# Shaping an antibody interface on Csn3

A lone tryptophan sat among the lysines and aliphatic side chains of a mostly helical site on COP9 signalosome complex subunit 3 (Csn3) from Dictyostelium discoideum. The binder was an antibody Fv. Structures were computed rather than measured, and the effect of each replacement was inferred from a prediction model's interface score.

Target: AFKKYKKAIEAFKFVITAPASALSAITVEAYKKYLIVYLIQFGSVQHFPKCTPAVVQRNIKSHCKPYTEFVQSFSNGNINDIMNKASSGAEFFQKDSNWGLVKLSIKSTYRRNIKKLTQTFMTLSINDIAEKVSLPKAKAEQFVLKMIEEGEIFATINQKDGMVTFDECFE

Starting Fv: VH: EVQLVQSGAEVKKPGESLKISCKGSGYSFTDYWLGWVRQMPGKGLDWIGIIYPGDSDTRYSPSFQGQVTMSVDKSITTAYLQWNSLKASDTAMYYCARLEFFDYGAFDIWGQGTLVTVSS VL: DIQMTQSPSSLSASVGDRVTITCRASQGISSYLAWYQQKPEKAPKSLIYAASSLQSGVPSRFSGSGSGTDFTLTISSLQPEDFATYYCQQYNSYPLTFGQGTKLEIK

A model of the two together, with the target as the first chain:
């Protein structure tokens, strides 16, 4: 799962870092996808690949404002800001046919954060999980159940008290 | 534009079955949860449940569990609310509504409502 | 289940007034609260999500605040078109629940 986007990121880097005397439409499109796919793959933001030409760095932000604002919103971890930036940019993301990637970046971030909790805690309530990952309780429960079904995490949920016990995977 | 268009008003007698519809357009129907909300005459709003059209996953309010059935036909982007045996107490306005931000948030788009009248 | 209690149940106010409607949850819901406006014979319209975030196209005179159990909807300068019933709704936990509504009448 983690490595399936690495090849795409390298391809986008090739386009973004190519020697250029002016900013091209192909570079703009590659940068839009790079930002989101990098966030999906690594859970963090790297605005410019190493060796990005100065003309690209100087001119590209005005063409990608909804994208840079969206990925920047993940730095503070505030779900309301993330959802606000996704919503305010939705028309642009849909026009560019990138709405699917935006949706995936949000979902992958919550899954990553929930998985990190399984590595730190042995037991948490659904309420605790929801608070720690900044999701409504109902949505946190849905993510946990789906992640168990898909084998992404190994856990048992006590339906009576809502306690989740994380199990170690054998092998 | 994003729309939810509901079927027309219904006048029924107790014991009859009914299936009302909500057609979504202008958005990716399978990517957003769709909810049903009841408003009895002169009263507030009651959540019936939500359904995810992508896989038909459902969540019902305990007050409505077993009383109604939600379903979808994603090939025609339409959701349904169905009763097998109506009661006079089912007389109400029924709204469908989309959950904002696909699977997180409040209801952002509402249908126009379907008035269901059940009387002897 | 989380019960949502609105107050007042109704109020009258004049154009230009500042109006505040409150909503109290029976358990903590963080900031997972929405506000809706419903005019007679019309479907509800979403105003606020996440307690304080204004929906697109909603006039800036509407604002929301609160976290935990106590929330407010404020209309800073009441307009004639604001005559309606207002509902809060929590979306932290299933079942999703609405307040009983607050009817706002213009004098």
């Amino acid at each position: 799962a983690f490595k399936k986007y690495k090849k795409a990121i390298e391809a986008f880097k090739f386009v973004i870092t190519a020697p250029a005397s002016a900013l091209s439409a192909i570079t703009v499109e590659a940068y839009k996808k790079y930002l989101i796919v990098y966030l999906i793959q690594f859970g963090s933001v790297q605005h410019f690949p190493k060796c990005t030409p100065a003309v690209v760095q100087r001119n590209i932000k005005s063409h990608c404002k909804p994208y840079t604002e969206f990925v920047q919103s993940f730095s503070n971890g505030n779900i309301n800001d993330i959802m606000n930036k996704a919503s305010s940019g939705a028309e642009f993301f849909q026009k560019d046919s990138n709405w699917g990637l935006v949706k995936l970046s949000i979902k992958s971030t919550y899954r990553r954060n929930i998985k990190k909790l399984t590595q730190t805690f042995m037991t948490l309530s659904i309420n605790d999980i929801a608070e720690k990952v900044s999701l409504p309780k109902a949505k946190a429960e849905q993510f946990v159940l789906k992640m168990i079904e898909e084998g992404e995490i190994f856990a048992t949920i006590n339906q009576k008290d809502g306690m989740v016990t994380f199990d170690e995977c054998f092998e | 534009e994003v729309q939810l268009v509901q079927s027309g008003a219904e006048v029924k007698k107790p014991g009859e079955s009914l299936k009302i519809s909500c057609k979504g357009s202008g958005y990716s129907f399978t990517d957003y949860w769709l909810g049903w909300v009841r408003q009895m005459p002169g009263k507030g709003l009651d959540w019936i449940g939500i359904i995810y059209p992508g896989d038909s996953d459902t969540r019902y309010s305990p007050s409505f569990q077993g009383q109604v059935t939600m379903s979808v036909d994603k090939s025609i982007t339409t959701a349904y609310l169905q009763w097998n045996s109506l009661k006079a107490s089912d007389t109400a306005m029924y709204y469908c509504a989309r959950l904002e931000f696909f699977d997180y948030g409040a209801f952002d788009i509402w249908g126009q409502g379907t008035l269901v009248t059940v009387s002897s | 289940d989380i019960q949502m209690t609105q107050s007042p149940s109704s109020l009258s106010a004049s154009v230009g007034d500042r109006v505040t409607i409150t909503c109290r949850a029976s358990q903590g819901i963080s900031s997972y609260l929405a506000w809706y406006q419903q005019k007679p014979e019309k479907a509800p319209k979403s105003l606020i999500y996440a307690a304080s975030s204004l929906q697109s196209g909603v006039p800036s005179r509407f604002s929301g605040s609160g976290s935990g159990t106590d929330f407010t909807l404020t209309i800073s300068s009441l307009q004639p078109e604001d005559f309606a019933t207002y509902y809060c709704q929590q979306y932290n936990s299933y079942p999703l629940t609405f307040g009983q509504g607050t009817k706002l009448e213009i004098k």

HC and LC mark the binder's heavy and light chains, each numbered sequentially rather than by an antibody scheme. In the starting model, HC F102 lay against that tryptophan, target W99, while HC D31 and D103 paired with target K103 and K107. LC Y32, N92 and Y94 held the target from S134 to A138. Each variant was compared with its parent, the best design up to that point.

## 1. HC E100→D and D103→S

Both replacements fell in CDR-H3. HC E100 had no steady target contact, whereas HC D103 had its salt bridge to target K107 and a backbone hydrogen bond to K139.

The variant was superior by the score and became the parent. The serine only grazed target P136, but HC Y52 now hydrogen-bonded to target K107, and HC D31 and F101 took over from F102 against target K103. The shorter acid at HC 100, still without a partner, may have reshaped the loop, although neither replacement was tested alone.

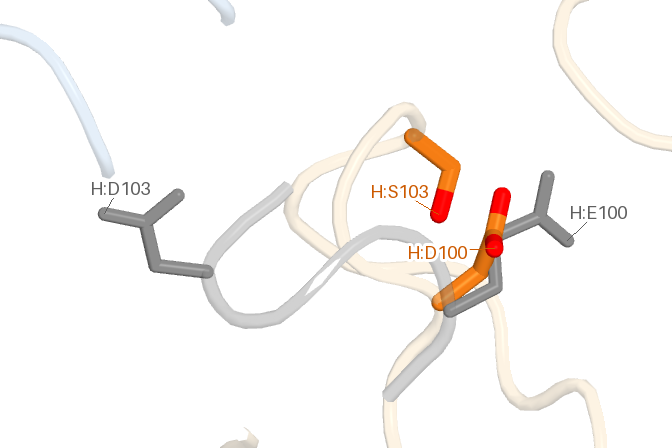
HC E100→D and D103→S, with the old binder laid onto the new pose, old side chains gray and new ones orange; target residues, blue in close-ups, were too distant to draw here. The close-ups each come from a single predicted structure, whose polar contacts are dashed; the description keeps to bonds found in a majority of the models.

## 2. HC Y104→W

This CDR-H3 tyrosine rested against target Y110, L135, P136 and K139. Tryptophan proved superior by the score and was carried forward. It kept those neighbours and also reached target K107 and F143, so the larger ring probably covered more of this patch of rings and aliphatic chains.

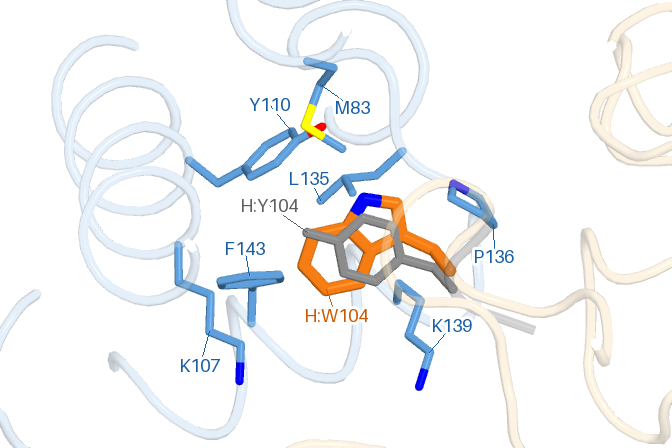
HC Y104→W among target M83, K107, Y110, L135, P136, K139 and F143.

## 3. HC Y32→A

In CDR-H1, HC Y32 hydrogen-bonded to target W99. Alanine left the score about level, and the parent was retained. The hydrogen bond disappeared, as did the packing of HC D31 on target K103 and HC W104 on target K107. Those contacts apparently contributed little in this background.

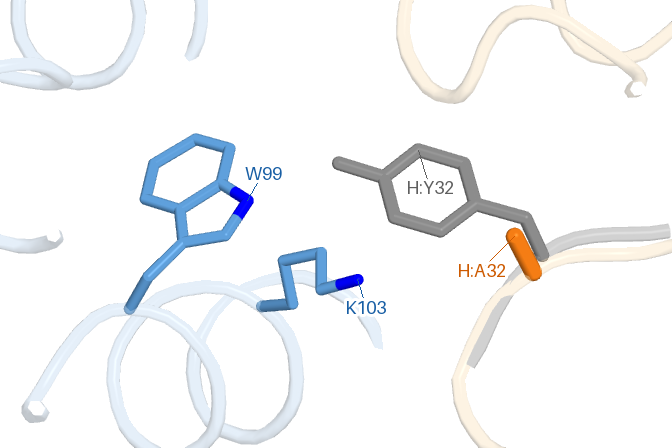
HC Y32→A beside target W99 and K103.

## 4. HC S103→D

The serine that brushed target P136 was returned to aspartate. By the score this variant was superior, and it became the parent. HC D103 bridged both target K103 and K107 and regained its backbone hydrogen bond to K139. HC Y32 and F101 settled against target W99, with F101 also reaching V102, while some contacts lapsed, including HC Y52 to target K107 and HC D55 to target K146.

A carboxylate plausibly suited two lysines one helical turn apart. The result also hinted that HC E100→D had driven the first gain, although HC 104 had changed in between.

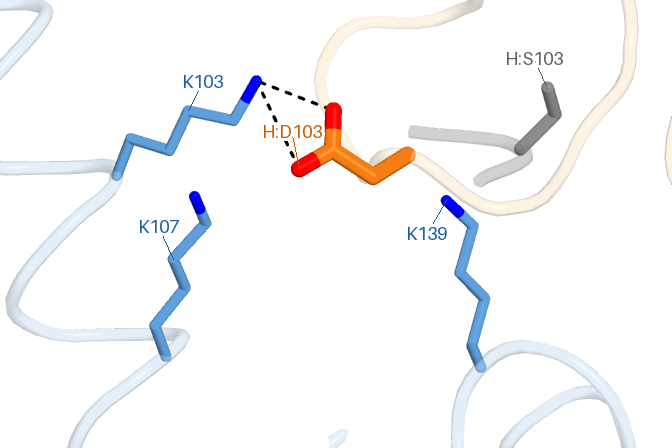
HC S103→D with target K103, K107 and K139, the old binder laid onto the new pose.

## 5. HC D100→G and W104→Y

HC D100 had no steady partner on the target, and HC W104 now lay against target M83 and P136. The variant was far inferior by the score and was dropped. The tyrosine kept only target P136, and HC F101 and D103 lost their backbone hydrogen bonds to the target as F101 shifted toward target M83 and A86. Glycine may have loosened the loop, but its effect was entangled with that of the smaller ring.

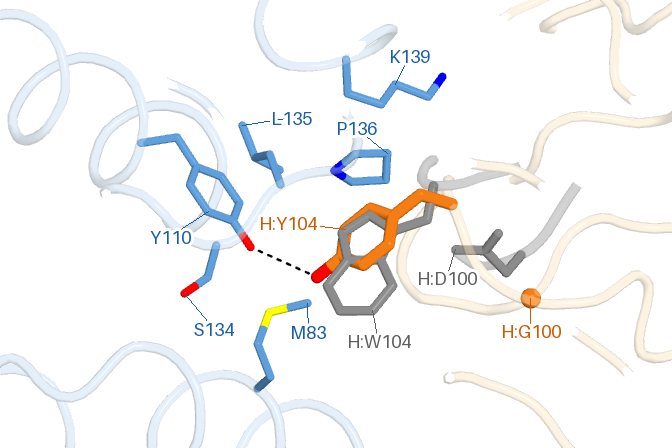
HC D100→G and W104→Y near target M83, Y110, P136 and K139.

## 6. HC W104→Y and G105→S

HC W104 touched target M83 and P136, while the adjacent glycine made no lasting contact. This pair came out inferior by the score, so the parent stood. Tyrosine again reached only target P136, serine found no partner, and HC D103 lost its links to target K107 and K139. Either the smaller ring or the loss of glycine's backbone freedom could have displaced the aspartate.

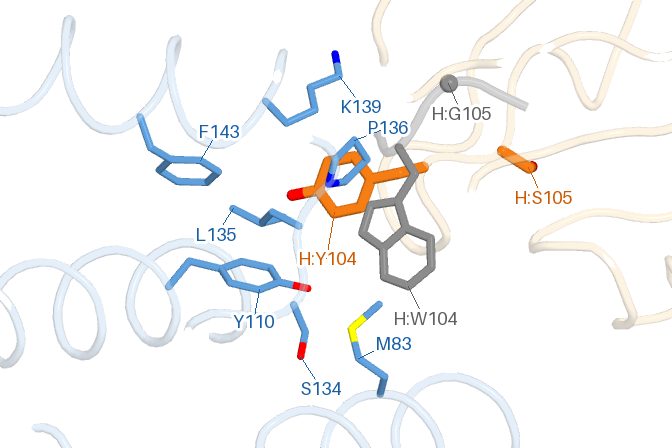
HC W104→Y and G105→S near target M83, Y110, P136, K139 and F143.

## 7. HC W104→Y, A106→G and I109→Y

Of these CDR-H3 residues, only the tryptophan met the target, at M83 and P136. The score was essentially unchanged and the variant was not kept. HC Y104 lay against target M83 and S134, hydrogen-bonding to the latter's backbone. HC D103 lost its salt bridges and backbone hydrogen bond, but HC Y52 met target K103 and HC D55 paired with target K146. Gains and losses seemed to cancel.

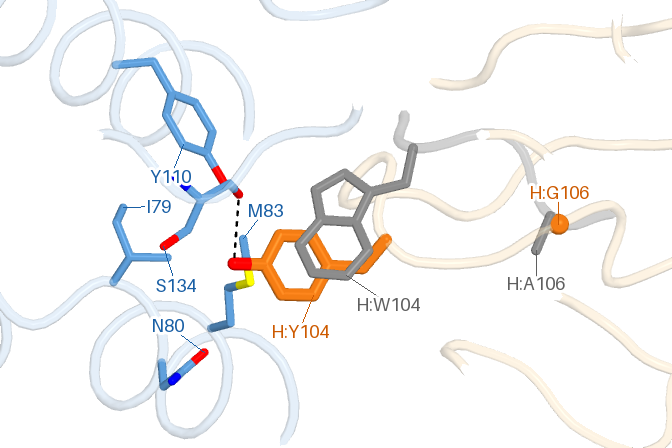
HC W104→Y and A106→G with target I79, N80, M83, Y110 and S134, the old binder laid onto the new pose.

## 8. HC S28→T and W104→Y

HC S28, in CDR-H1, had no steady contact, and HC W104 rested on target M83 and P136. The variant was probably inferior by the score and was set aside. Threonine added no contact. The tyrosine hydrogen-bonded to target Y110 and lay along L135 and P136, while LC Y94 lost its hydrogen bond to target Q142. If the decline was real, that loss or the smaller ring may have caused it.

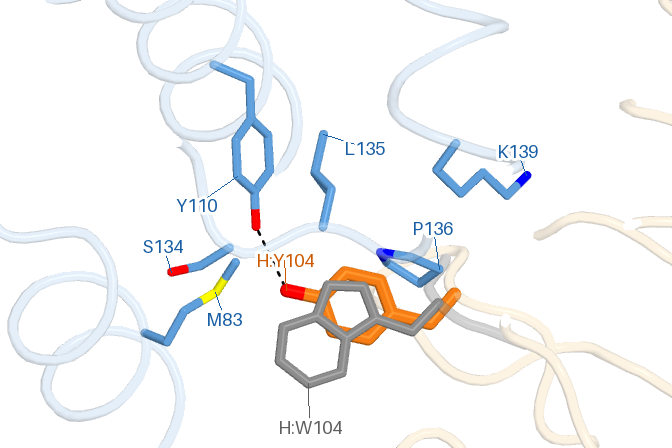
HC W104→Y with target M83, Y110, S134, L135, P136 and K139.

## 9. HC R59→Y, W104→Y and A106→Y

HC R59, in CDR-H2, leaned on target Q142, HC W104 touched target M83 and P136, and HC A106 had no steady contact. Slightly superior by the score, this combination became the parent.

HC Y59 still met target Q142. HC Y104 combined packing against target M83, L135 and P136 with a hydrogen bond to Y110, and HC Y106 stayed off the target. Removing a positive charge near a lysine-rich surface may have helped, or HC Y106 may have braced the loop; the variant could not separate these possibilities.

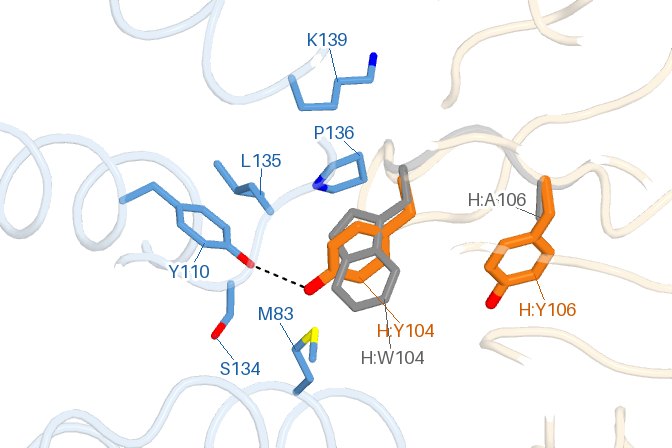
HC W104→Y and A106→Y near target M83, Y110, L135 and P136.

## 10. HC L99→E, D100→T and I109→Y

None of these residues at the ends of CDR-H3 touched the target consistently. The result was inferior by the score and was discarded, even though HC E99 formed a salt bridge with target K139. The other two stayed out of contact. The new ion pair perhaps failed to repay the loss of support that leucine or aspartate had given the loop.

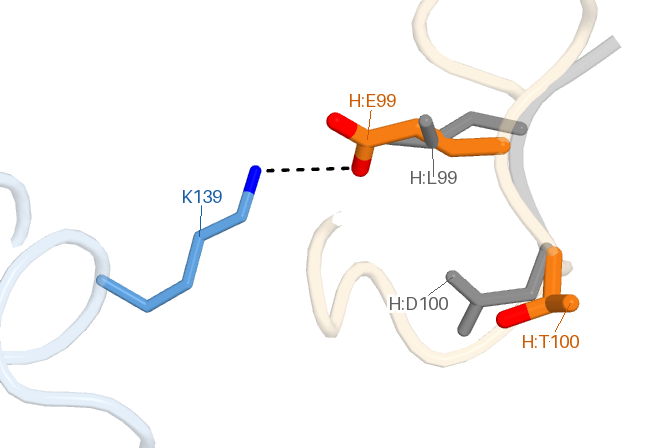
HC L99→E and D100→T with target K139.

## 11. HC Y59→R, L99→Q and Y106→A

Two reversions accompanied a glutamine at HC 99. Among the old residues, only HC Y59 touched the target, at Q142. By the score the variant was far inferior, and the parent remained.

Arginine still met target Q142, glutamine hydrogen-bonded to target K139, and HC D55 paired with target K146. However, the hydrogen bonds from HC D31 to the target G100 backbone and from HC Y104 to target Y110 were lost. A polar residue at HC 99 had again accompanied a decline, suggesting a structural role for leucine, although the reversions may have shared the blame.

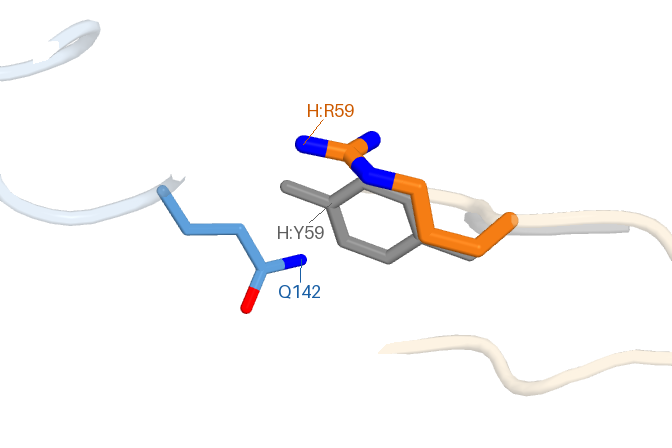
HC Y59→R beside target Q142.

## 12. HC I109→Y and LC L96→Y

Neither HC I109 nor LC L96, in CDR-L3, had a steady target contact. The two tyrosines were slightly inferior by the score and were not adopted. LC Y96 just brushed target K139 and HC Y109 found no partner, so the contacts did not explain the dip.

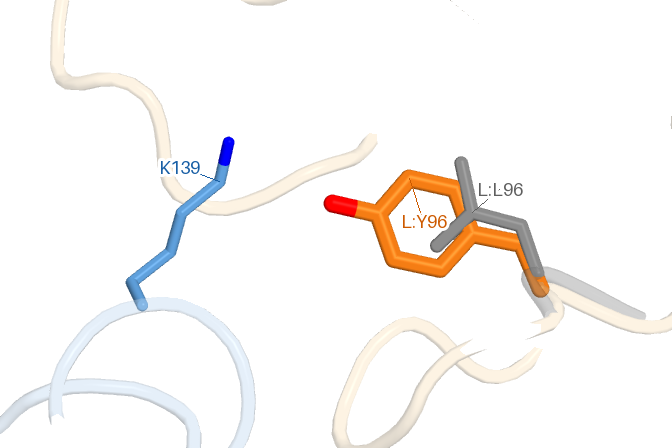
LC L96→Y beside target K139.

## 13. HC G54→Y and I109→Y

HC G54, in CDR-H2, made no lasting contact, and neither did HC I109. The variant scored about the same as the parent, which was kept. Neither ring engaged the target, and the extra bulk appeared merely tolerated.

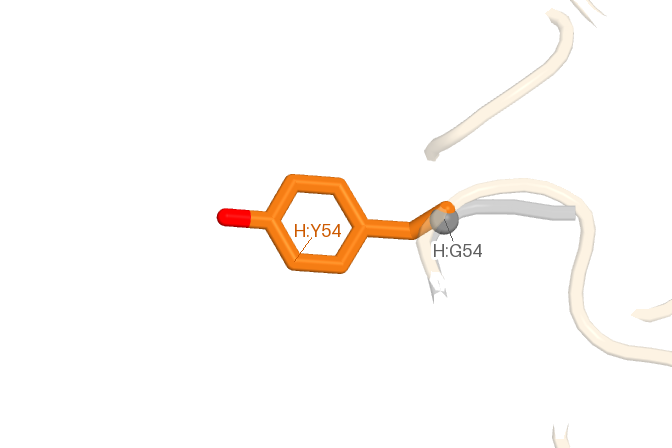
HC G54→Y, with no target residue near enough to draw.

## 14. HC I109→Y and LC L96→E

Both aliphatic side chains lacked a steady partner on the target. The variant was neither superior nor inferior by the score, leaving the parent in place. Neither new residue made a stable contact, which suggested that negative charge added little without a lysine to pair with.

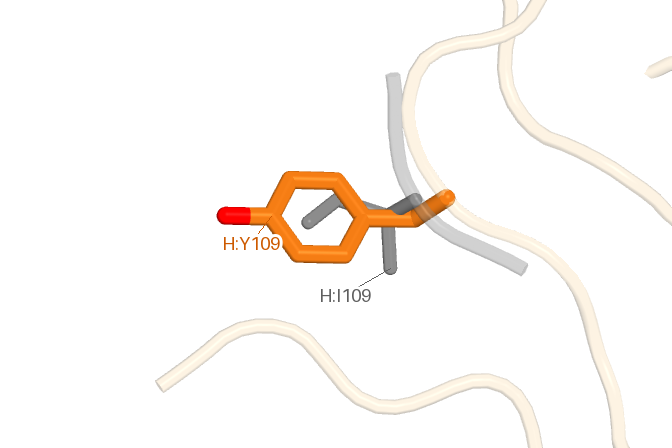
HC I109→Y, with no target residue near enough to draw.

## The resulting design

Variant 9 was the overall best, far superior to the start by the score and with a confidently predicted interface. Its net replacements were HC R59→Y, E100→D and A106→Y, of which only the first touched the target.

Final Fv: VH: EVQLVQSGAEVKKPGESLKISCKGSGYSFTDYWLGWVRQMPGKGLDWIGIIYPGDSDTYYSPSFQGQVTMSVDKSITTAYLQWNSLKASDTAMYYCARLDFFDYGYFDIWGQGTLVTVSS VL: DIQMTQSPSSLSASVGDRVTITCRASQGISSYLAWYQQKPEKAPKSLIYAASSLQSGVPSRFSGSGSGTDFTLTISSLQPEDFATYYCQQYNSYPLTFGQGTKLEIK

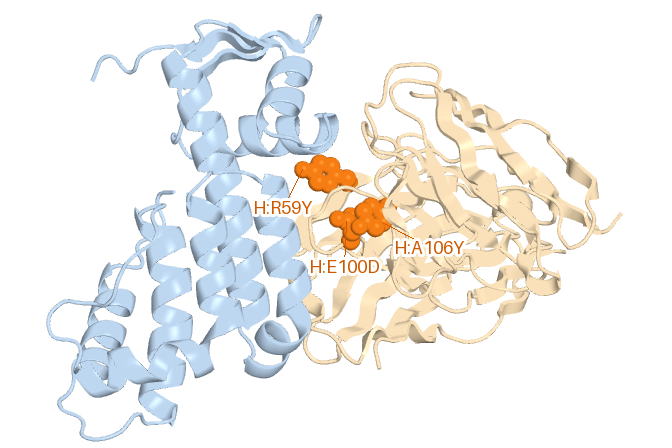
The final complex, with the target pale blue, the binder pale orange and side chains that differ from the start as orange spheres.

## What this target wants

The predictions favored an aromatic CDR-H3 tip carrying one well-placed acid. HC F101 covered target W99, V102 and K103, and HC F102 covered target M83, A86 and I106. At HC 103, aspartate beat serine in the direct comparison, and it finished paired with target K103. HC 104 suited a large ring near target P136: tryptophan won when tested alone, and tyrosine came out ahead only alongside HC Y59 and Y106.

Around this core, HC D31 and Y32 met target G100 and W99, although that tyrosine seemed dispensable when tested. LC Y32 and N92 hydrogen-bonded to the target backbone between L135 and A138, while the rings of LC Y94 and HC Y59 lay against target Q142.

The predictions also favored keeping HC L99, D100 and G105, presumably for loop shape. Polar residues at HC 99, glycine or threonine at HC 100 and serine at HC 105 appeared only in inferior variants, though always with other replacements. They looked best avoided, even where they offered a new salt bridge or hydrogen bond to the target.